User: Which surface does this antibody Fv cover on its target, a helix-turn-helix type 11 domain-containing protein from Staphylococcus?

Target: MNQPYRLLSIYTDLILGREVNKVYVANEWGVSCRTIQRDIAHIRNYMHESEEWHILDNPVIYDHETDSYYLNNDITENRNYYFDHAIKMIMKNKND

Starting Fv: VH: QVQLVQSGAEVKKPGASVKVSCKASGYTFTKSSSHWVRQAPGQRLEWMGDIDPNIGETGYNQKFKGRVTITRDTSASTAYMELSSLRSEDTAVYYCARDYMTYLESWGQGTLVTVSS VL: DIVMTQSPLSLPVTPGEPASISCRSRQSSLYSDEIPDLAWYLQKPGQSPQLLIYKISNRASGVPDRFSGSGSGTDFTLKISRVEAEDVGVYYCFQDYELPLTFGGGTKLEIK

In silico complex, binder last:
Amino acid sequence: MNQPYRLLSIYTDLILGREVNKVYVANEWGVSCRTIQRDIAHIRNYMHESEEWHILDNPVIYDHETDSYYLNNDITENRNYYFDHAIKMIMKNKND
Amino acid sequence: QVQLVQSGAEVKKPGASVKVSCKASGYTFTKSSSHWVRQAPGQRLEWMGDIDPNIGETGYNQKFKGRVTITRDTSASTAYMELSSLRSEDTAVYYCARDYMTYLESWGQGTLVTVSS
Amino acid sequence: DIVMTQSPLSLPVTPGEPASISCRSRQSSLYSDEIPDLAWYLQKPGQSPQLLIYKISNRASGVPDRFSGSGSGTDFTLKISRVEAEDVGVYYCFQDYELPLTFGGGTKLEIK
Repeated sequence: MNQPYRLLSIYTDLILGREVNKVYVANEWGVSCRTIQRDIAHIRNYMHESEEWHILDNPVIYDHETDSYYLNNDITENRNYYFDHAIKMIMKNKND
Repeated sequence: QVQLVQSGAEVKKPGASVKVSCKASGYTFTKSSSHWVRQAPGQRLEWMGDIDPNIGETGYNQKFKGRVTITRDTSASTAYMELSSLRSEDTAVYYCARDYMTYLESWGQGTLVTVSS
Repeated sequence: DIVMTQSPLSLPVTPGEPASISCRSRQSSLYSDEIPDLAWYLQKPGQSPQLLIYKISNRASGVPDRFSGSGSGTDFTLKISRVEAEDVGVYYCFQDYELPLTFGGGTKLEIK
């Protein structure tokens, strides 16, 4: 298992507005649900310390009814800014 | 049926180490984290750490700062907790617990560790 | 660390009467005091803890329907509609949203 790729995959799904189901992702990567929870904590720390995301209370919301994570709706007030940055990061990673 | 069976009570002197085992049955061991929680006499439950048994990744409570080591043997469906540099305040009952879907569903019977001179 | 504070610390109850236990979260450093999820455990005398309530309001397997959980944000409540002698023990709330995982200080339920 490669944690960097797992983190990037989860981060990308969140930024694209997808719900990230804890059980599904755990099974997909062959890790425990607790490991996915730690991955989300890493992403929260990144977003808290990042100049693009800093000063957001809780940037990644957990819904215990669906066991899923999603991007905090308050972030969408600056949707063009955050979405543009996410797309640029994804495009840079694919740069040939 | 889920069962967690822990090793027997231990008496240790200060400065020694103790290793407690937790043998699991009734579930796919590699699919659930194993947690360790202790309870000193008359005190609240205190989380010590956990291990993802498939990849061996651990998380620890900073209170124990390098004194606790959690391991597993997947072929034996067994988790282990080792606590080093024992002090009298480490006298407690040590529990293992199965974590599935991020809640502690099933607990072992507890292992009393007594630290005295 | 998220600190979980329970009240009351001791709860003597006449059999057949209701009981209510409060749990409040306080985060010492980070994003919000609020937690999205909470569990309740009962530790009967001489026994290991047992799960009563998970995901705030869901009863674990075998838990009687006289137990109910509710709450959101920072304030959570466990209710027992009619206390029975078998309910004696120490009740703990538990958060697993943020590491380290933390338990409340406990509420000792007694029959008076």

Model: It covers the helix bearing R34, Q37, R38 and R44, the preceding G30 to S32 loop, and patches around K22 and Y62. Binder residues take H: or L: for the heavy or light chain, each numbered sequentially; target residues have no prefix. All structures and outcomes here come from comparing computed models, and none is measured. Each mutant is judged against the reference, the best design so far.

User: H:D52 hydrogen-bonds to S32 and T35, and L:L101 grazes R34. Would D to R at position H:52 with L to F at position L:101 mature affinity?

Model: No, predicted affinity erodes sharply. No reliable pose emerges. Arginine probably cannot reproduce aspartate's hydrogen bonds, though either replacement could be responsible.

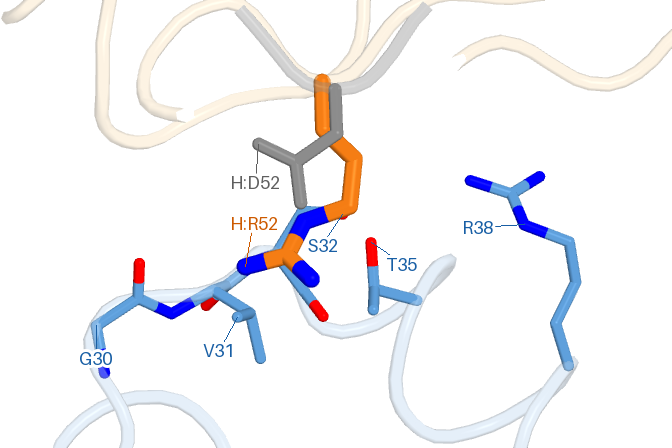
D to R at position H:52, overlaid on the reference pose near S32 and T35, with old side chains gray, new ones orange and target residues blue. Here and below, any dashes link polar atoms that lie close in one sampled model; some don't hold up in repeat predictions, and the text doesn't count them.

User: H:I55 rests against V31, and L:P36 against Y62. Is binding better with I to V at position H:55 and P to D at position L:36?

Model: Yes, it is predicted to be better, and this becomes the reference. H:V55 still meets V31. L:D36 keeps the Y62 contact, adding a salt bridge to R44 and a backbone hydrogen bond to H64. The charge pairing plausibly helps, but its effect is not isolated.

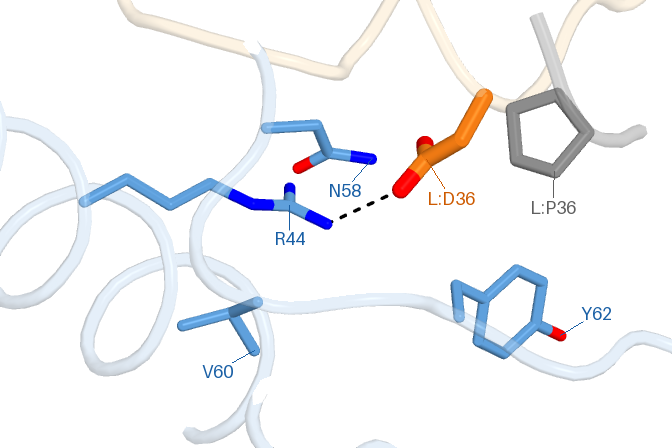
P to D at position L:36, with R44 and Y62.

User: H:D52 holds S32 and T35, while L:D36 pairs with R44. Up, down or flat for D to G at position H:52 with D to E at position L:36?

Model: Far down in predicted binding. The pose is too uncertain to read. Glycine removes a hydrogen-bonding side chain and glutamate lengthens the reach of a charge; either might hurt.

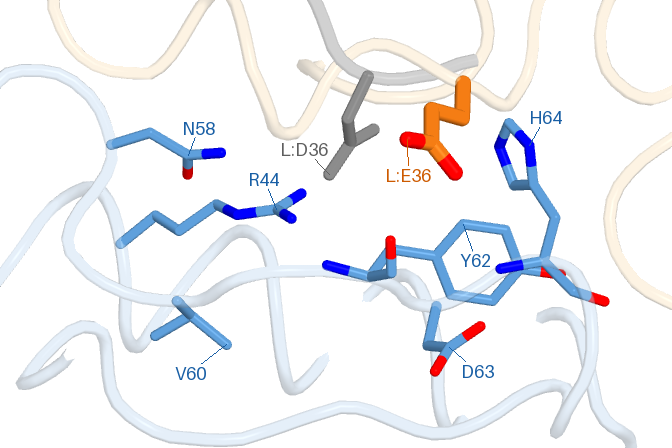
D to E at position L:36, overlaid on the reference pose near R44, Y62 and H64.

User: H:K31 brushes S32, and H:M101 lies against V23. True or false: K to P at position H:31 with M to P at position H:101 would outperform the reference.

Model: False, it is expected to underperform. H:P31 meets V31 and H:P101 meets C33, but the binder moves, losing hydrogen bonds to G30 and K22. Proline's restricted backbone may distort these loops.

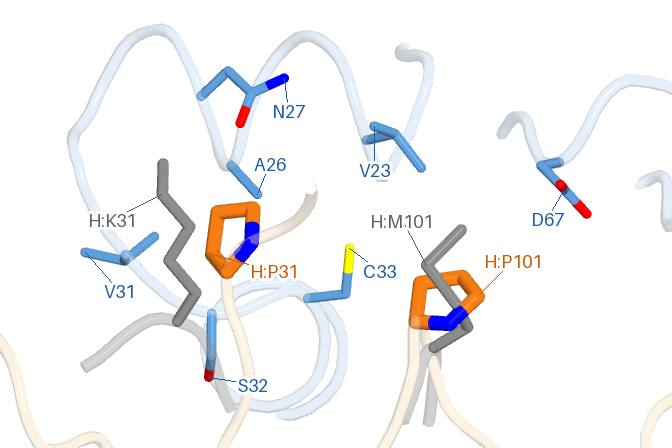
K to P at position H:31 and M to P at position H:101, with V23, V31 and C33.

User: L:S32 contacts D57. Does K in its place, S to K at position L:32, give a stronger binder, a weaker binder or no change?

Model: A weaker binder, as modelled. Lysine only skims N58, with no salt bridge to D57, and the shifted binder loses contacts with K22 and V23. The longer side chain may fit poorly.

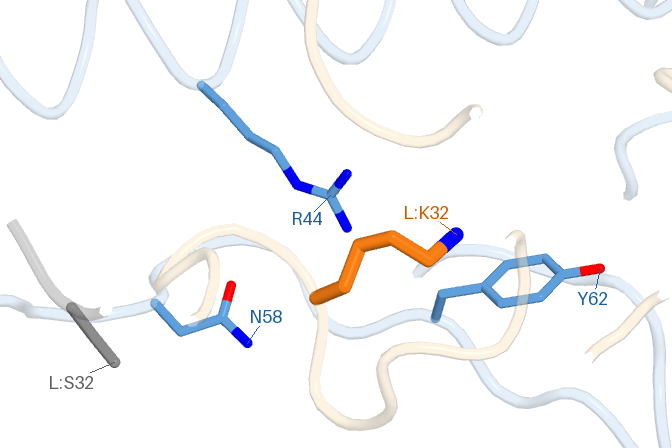
S to K at position L:32 near R44, N58 and Y62, with the old binder overlaid on the new pose.

User: L:L99 leans on R38. Would L to T at position L:99 bind better or worse than the reference?

Model: Better, by prediction, so it is carried forward. Threonine makes no consistent target contact, although L:D96 now packs against R34. The contacts do not clearly explain the gain.

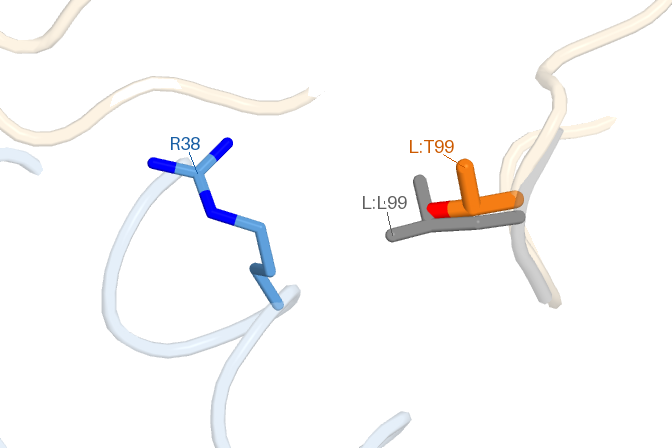
L to T at position L:99, with R38.

User: H:D99 forms a salt bridge with R34, and H:Y103 lightly touches R34 and Y62. Would D to Q at position H:99 with Y to Q at position H:103 mature affinity?

Model: No, computed affinity falls steeply. H:Q99 touches R34 and hydrogen-bonds to Q37, while H:Q103 has no lasting contact. R34 pairs with H:D50 instead, and H:T102 loses K22 and C33, suggesting that the pair unsettles the third heavy-chain loop.

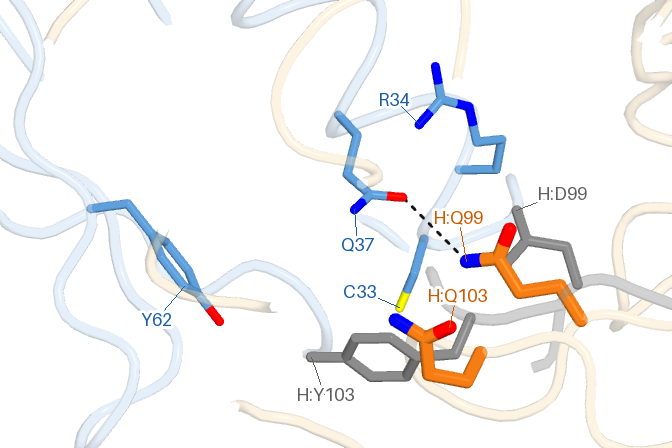
D to Q at position H:99 and Y to Q at position H:103, with R34, Q37 and Y62.

User: H:T58 grazes R38; H:T102 nestles against C33 and R34 and hydrogen-bonds to K22 and Q37. Is binding better with T to Q at position H:58 and T to D at position H:102?

Model: No, it is predicted to be far worse. H:Q58 stays marginal. H:D102 forms a salt bridge with K22 and still bonds to Q37, but threonine's packing disappears, as does the L:D36 bridge to R44. Added charge may be a poor substitute for close fit.

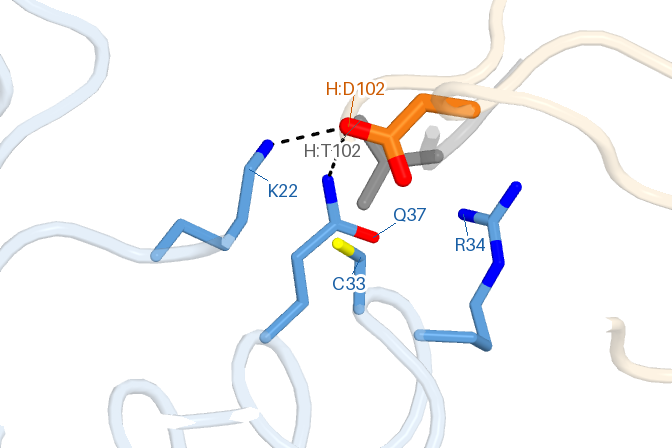
T to D at position H:102, with K22, C33, R34 and Q37.

User: H:D50 pairs with R38, and L:D36 with R44. Up, down or flat for D to Y at position H:50 with D to N at position L:36?

Model: Far down, the models predict. In an altered pose, H:Y50 hydrogen-bonds to Q37 and L:N36 has no stable partner. Removing acids that face arginines is the likely cost, with each one's share unknown.

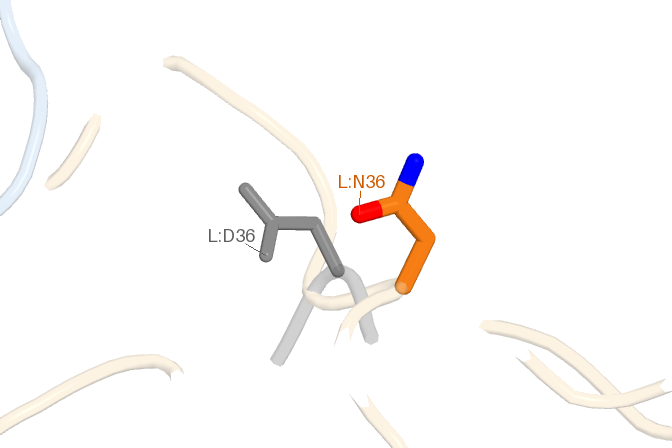
D to N at position L:36, with the old binder overlaid on the new pose.

User: H:G59 scarcely reaches R38. True or false: G to L at position H:59 would outperform the reference.

Model: False, it is predicted to underperform badly. Leucine packs against R38, but the binder shifts and H:T102 loses its hydrogen bonds to K22 and Q37. There seems to be too little room for leucine.

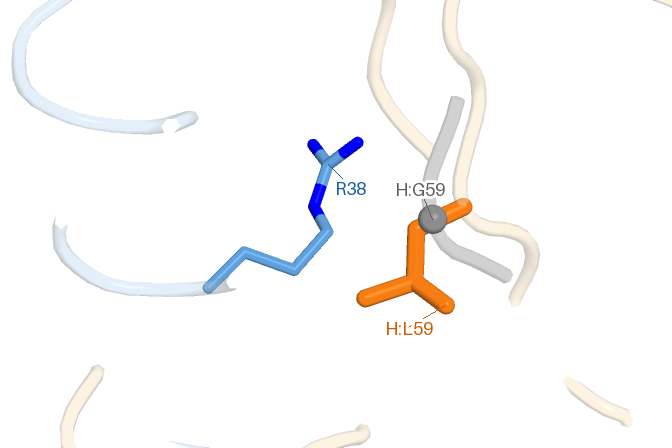
G to L at position H:59, with R38.

User: H:D52 bonds to S32 and T35, and H:T102 to K22 and Q37. Sort D to S at position H:52 with T to E at position H:102: stronger, weaker or unchanged?

Model: Much weaker in prediction. Without a dependable pose, new contacts are unknown; disturbing two well-connected residues together is a plausible cause.

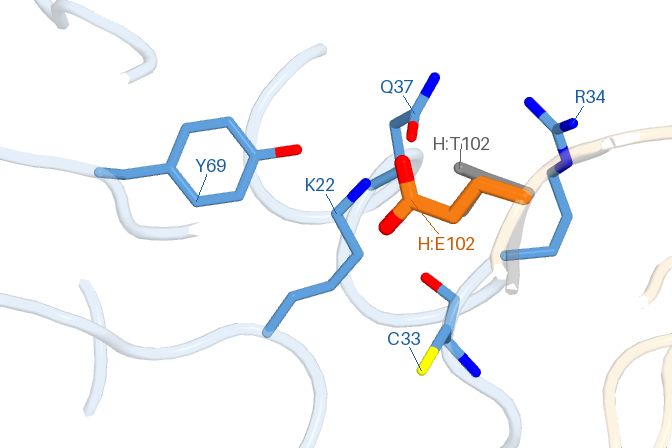
T to E at position H:102, overlaid on the reference pose near K22, C33, R34 and Q37.

User: L:D36 bridges to R44, while L:D96 bridges to R34 and bonds to Q37. Would D to H at position L:36 with D to Y at position L:96 bind better or worse?

Model: Worse than the reference, as computed. L:H36 rests on H64, and L:Y96 on R34, keeping its backbone bond to Q37. Both positions lose their salt bridges, and lost charge or added bulk could matter.

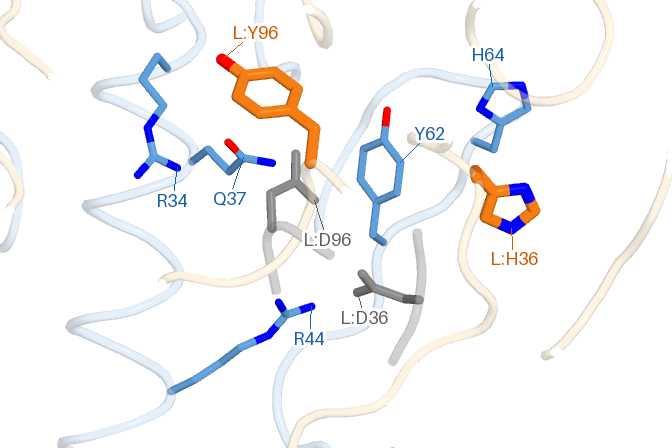
D to H at position L:36 and D to Y at position L:96, with R34, Q37, R44 and H64.

User: With L:D96 engaging R34 and Q37, would D to F at position L:96 alone mature affinity?

Model: No, modelled affinity erodes. Phenylalanine packs against both residues, but the pose moves, H:D99 releases R34, and H:T102 loses its bond to K22. The ring may crowd this region.

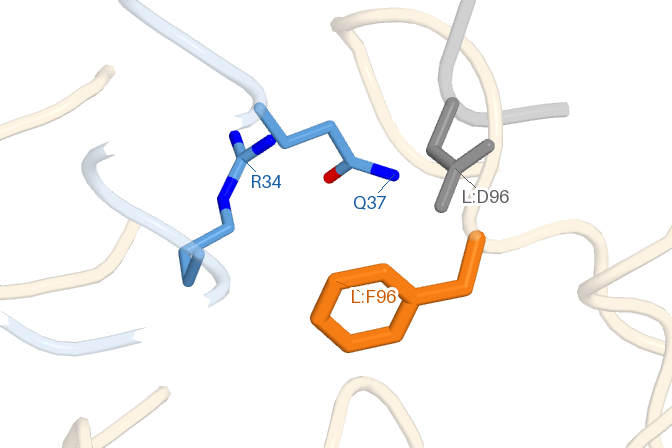
D to F at position L:96, with R34 and Q37.

User: At that same contact with R34 and Q37, is binding better with only D to Y at position L:96?

Model: No, it is expected to be worse. Tyrosine packs much as phenylalanine does, with the same losses at H:D99 and H:T102. Its hydroxyl offers no rescue, which points toward aromatic bulk as the problem.

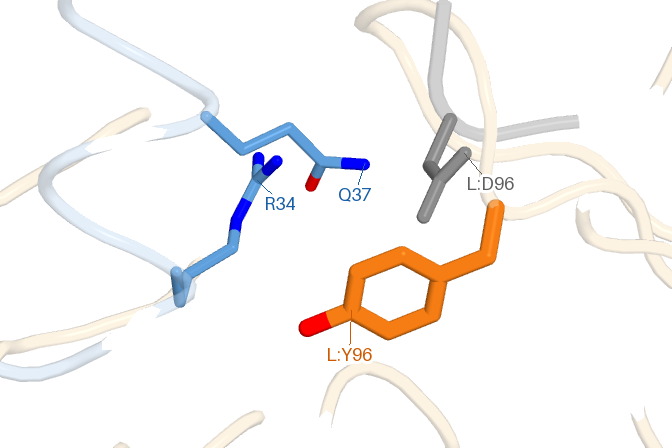
D to Y at position L:96, with R34 and Q37.

User: L:D37 only brushes Y62 and H64. Up, down or flat for D to G at position L:37?

Model: Down in predicted binding. Glycine makes no persistent contact, and although L:Y31 gains packing, L:D36 loses its bridge to R44. A more flexible loop may position that neighbor less well.

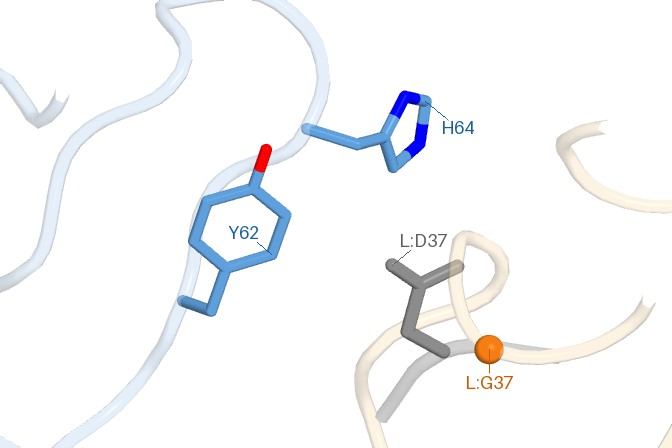
D to G at position L:37, with Y62 and H64.

User: L:D96 holds R34 and Q37, whereas L:P100 has no regular target contact. True or false: D to S at position L:96 with P to T at position L:100 would outperform the reference.

Model: True, by prediction, and it becomes the reference. L:S96 hydrogen-bonds to Q37, while L:T100 makes no consistent contact. R34 gives up its salt bridges to L:D96 and H:D99 and pairs with H:D50. A small polar residue may fit where rings do not, though the proline replacement could also contribute.

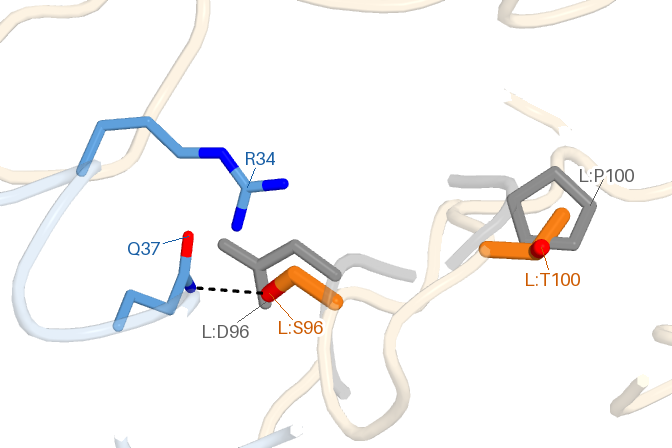
D to S at position L:96 and P to T at position L:100, with R34 and Q37.

User: H:S33 hydrogen-bonds to S32 and touches R34. Is S to Y at position H:33 stronger, weaker or unchanged?

Model: Much weaker, as modelled. Tyrosine touches R34 and bonds to T35, but the binder repositions, and H:H35 and H:D50 lose R34. The ring probably disrupts the fit around that arginine.

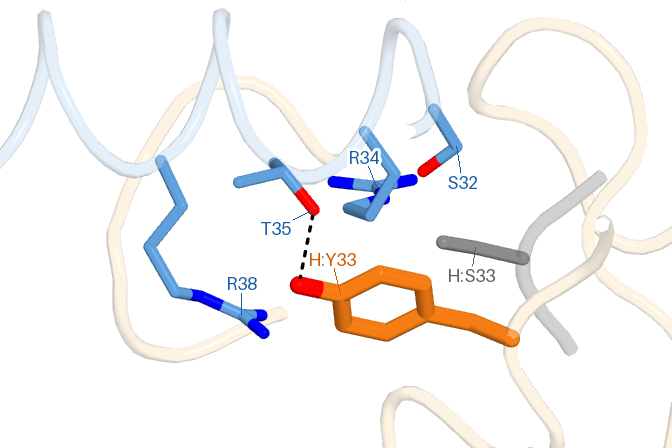
S to Y at position H:33, with S32, R34 and T35.

User: H:S33 contacts S32 and R34, and H:Y103 now has no steady partner. Would S to Y at position H:33 with Y to R at position H:103 bind better or worse?

Model: Far worse than the reference, by prediction. H:Y33 again bonds to T35, H:H35 and H:D50 again lose R34, and H:R103 merely grazes it. The tyrosine seems sufficient to explain the drop.

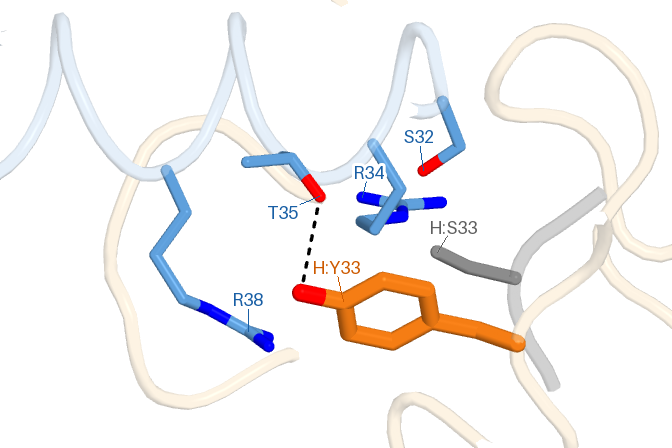
S to Y at position H:33, with S32, R34, T35 and R38.

User: Which design is best overall, and what does this target want from a binder?

Model: The best combines I to V at position H:55, P to D at position L:36, D to S at position L:96, L to T at position L:99 and P to T at position L:100. It is predicted to bind far better than the start, with a confidently modelled interface.

Final Fv: VH: QVQLVQSGAEVKKPGASVKVSCKASGYTFTKSSSHWVRQAPGQRLEWMGDIDPNVGETGYNQKFKGRVTITRDTSASTAYMELSSLRSEDTAVYYCARDYMTYLESWGQGTLVTVSS VL: DIVMTQSPLSLPVTPGEPASISCRSRQSSLYSDEIDDLAWYLQKPGQSPQLLIYKISNRASGVPDRFSGSGSGTDFTLKISRVEAEDVGVYYCFQSYETTLTFGGGTKLEIK

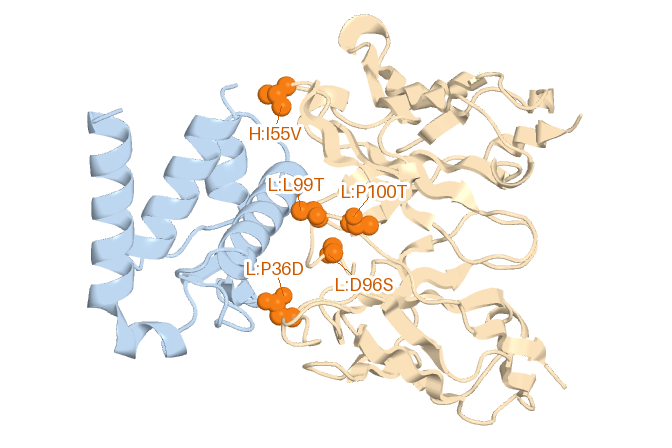
The whole final complex, with the target pale blue, the binder pale orange and side chains that differ from the start as orange spheres.

The predictions favor well-placed aspartates: H:D50 against R34 and R38, L:D36 against R44, and H:D52 bonding to S32 and T35. These positions change only alongside others, so their individual weights remain uncertain.

Around R34 and Q37, they favor small polar side chains: H:S33, H:T102 and L:S96, the last accompanied by L:T100. The hydrogen bond from H:T102 to K22 disappears in many mutants predicted to be weaker. Farther out, H:V55 covers V31, L:K55 pairs with D67, and L:T99, in the final model, meets A41, H42 and N45.

The models disfavor aromatic rings at H:33 and L:96, leucine at H:59, lysine at L:32, glycine at L:37, and paired prolines at H:31 and H:101. On this arginine-rich surface they favor compact side chains that preserve neighboring contacts over larger ones that gain a contact while displacing the binder.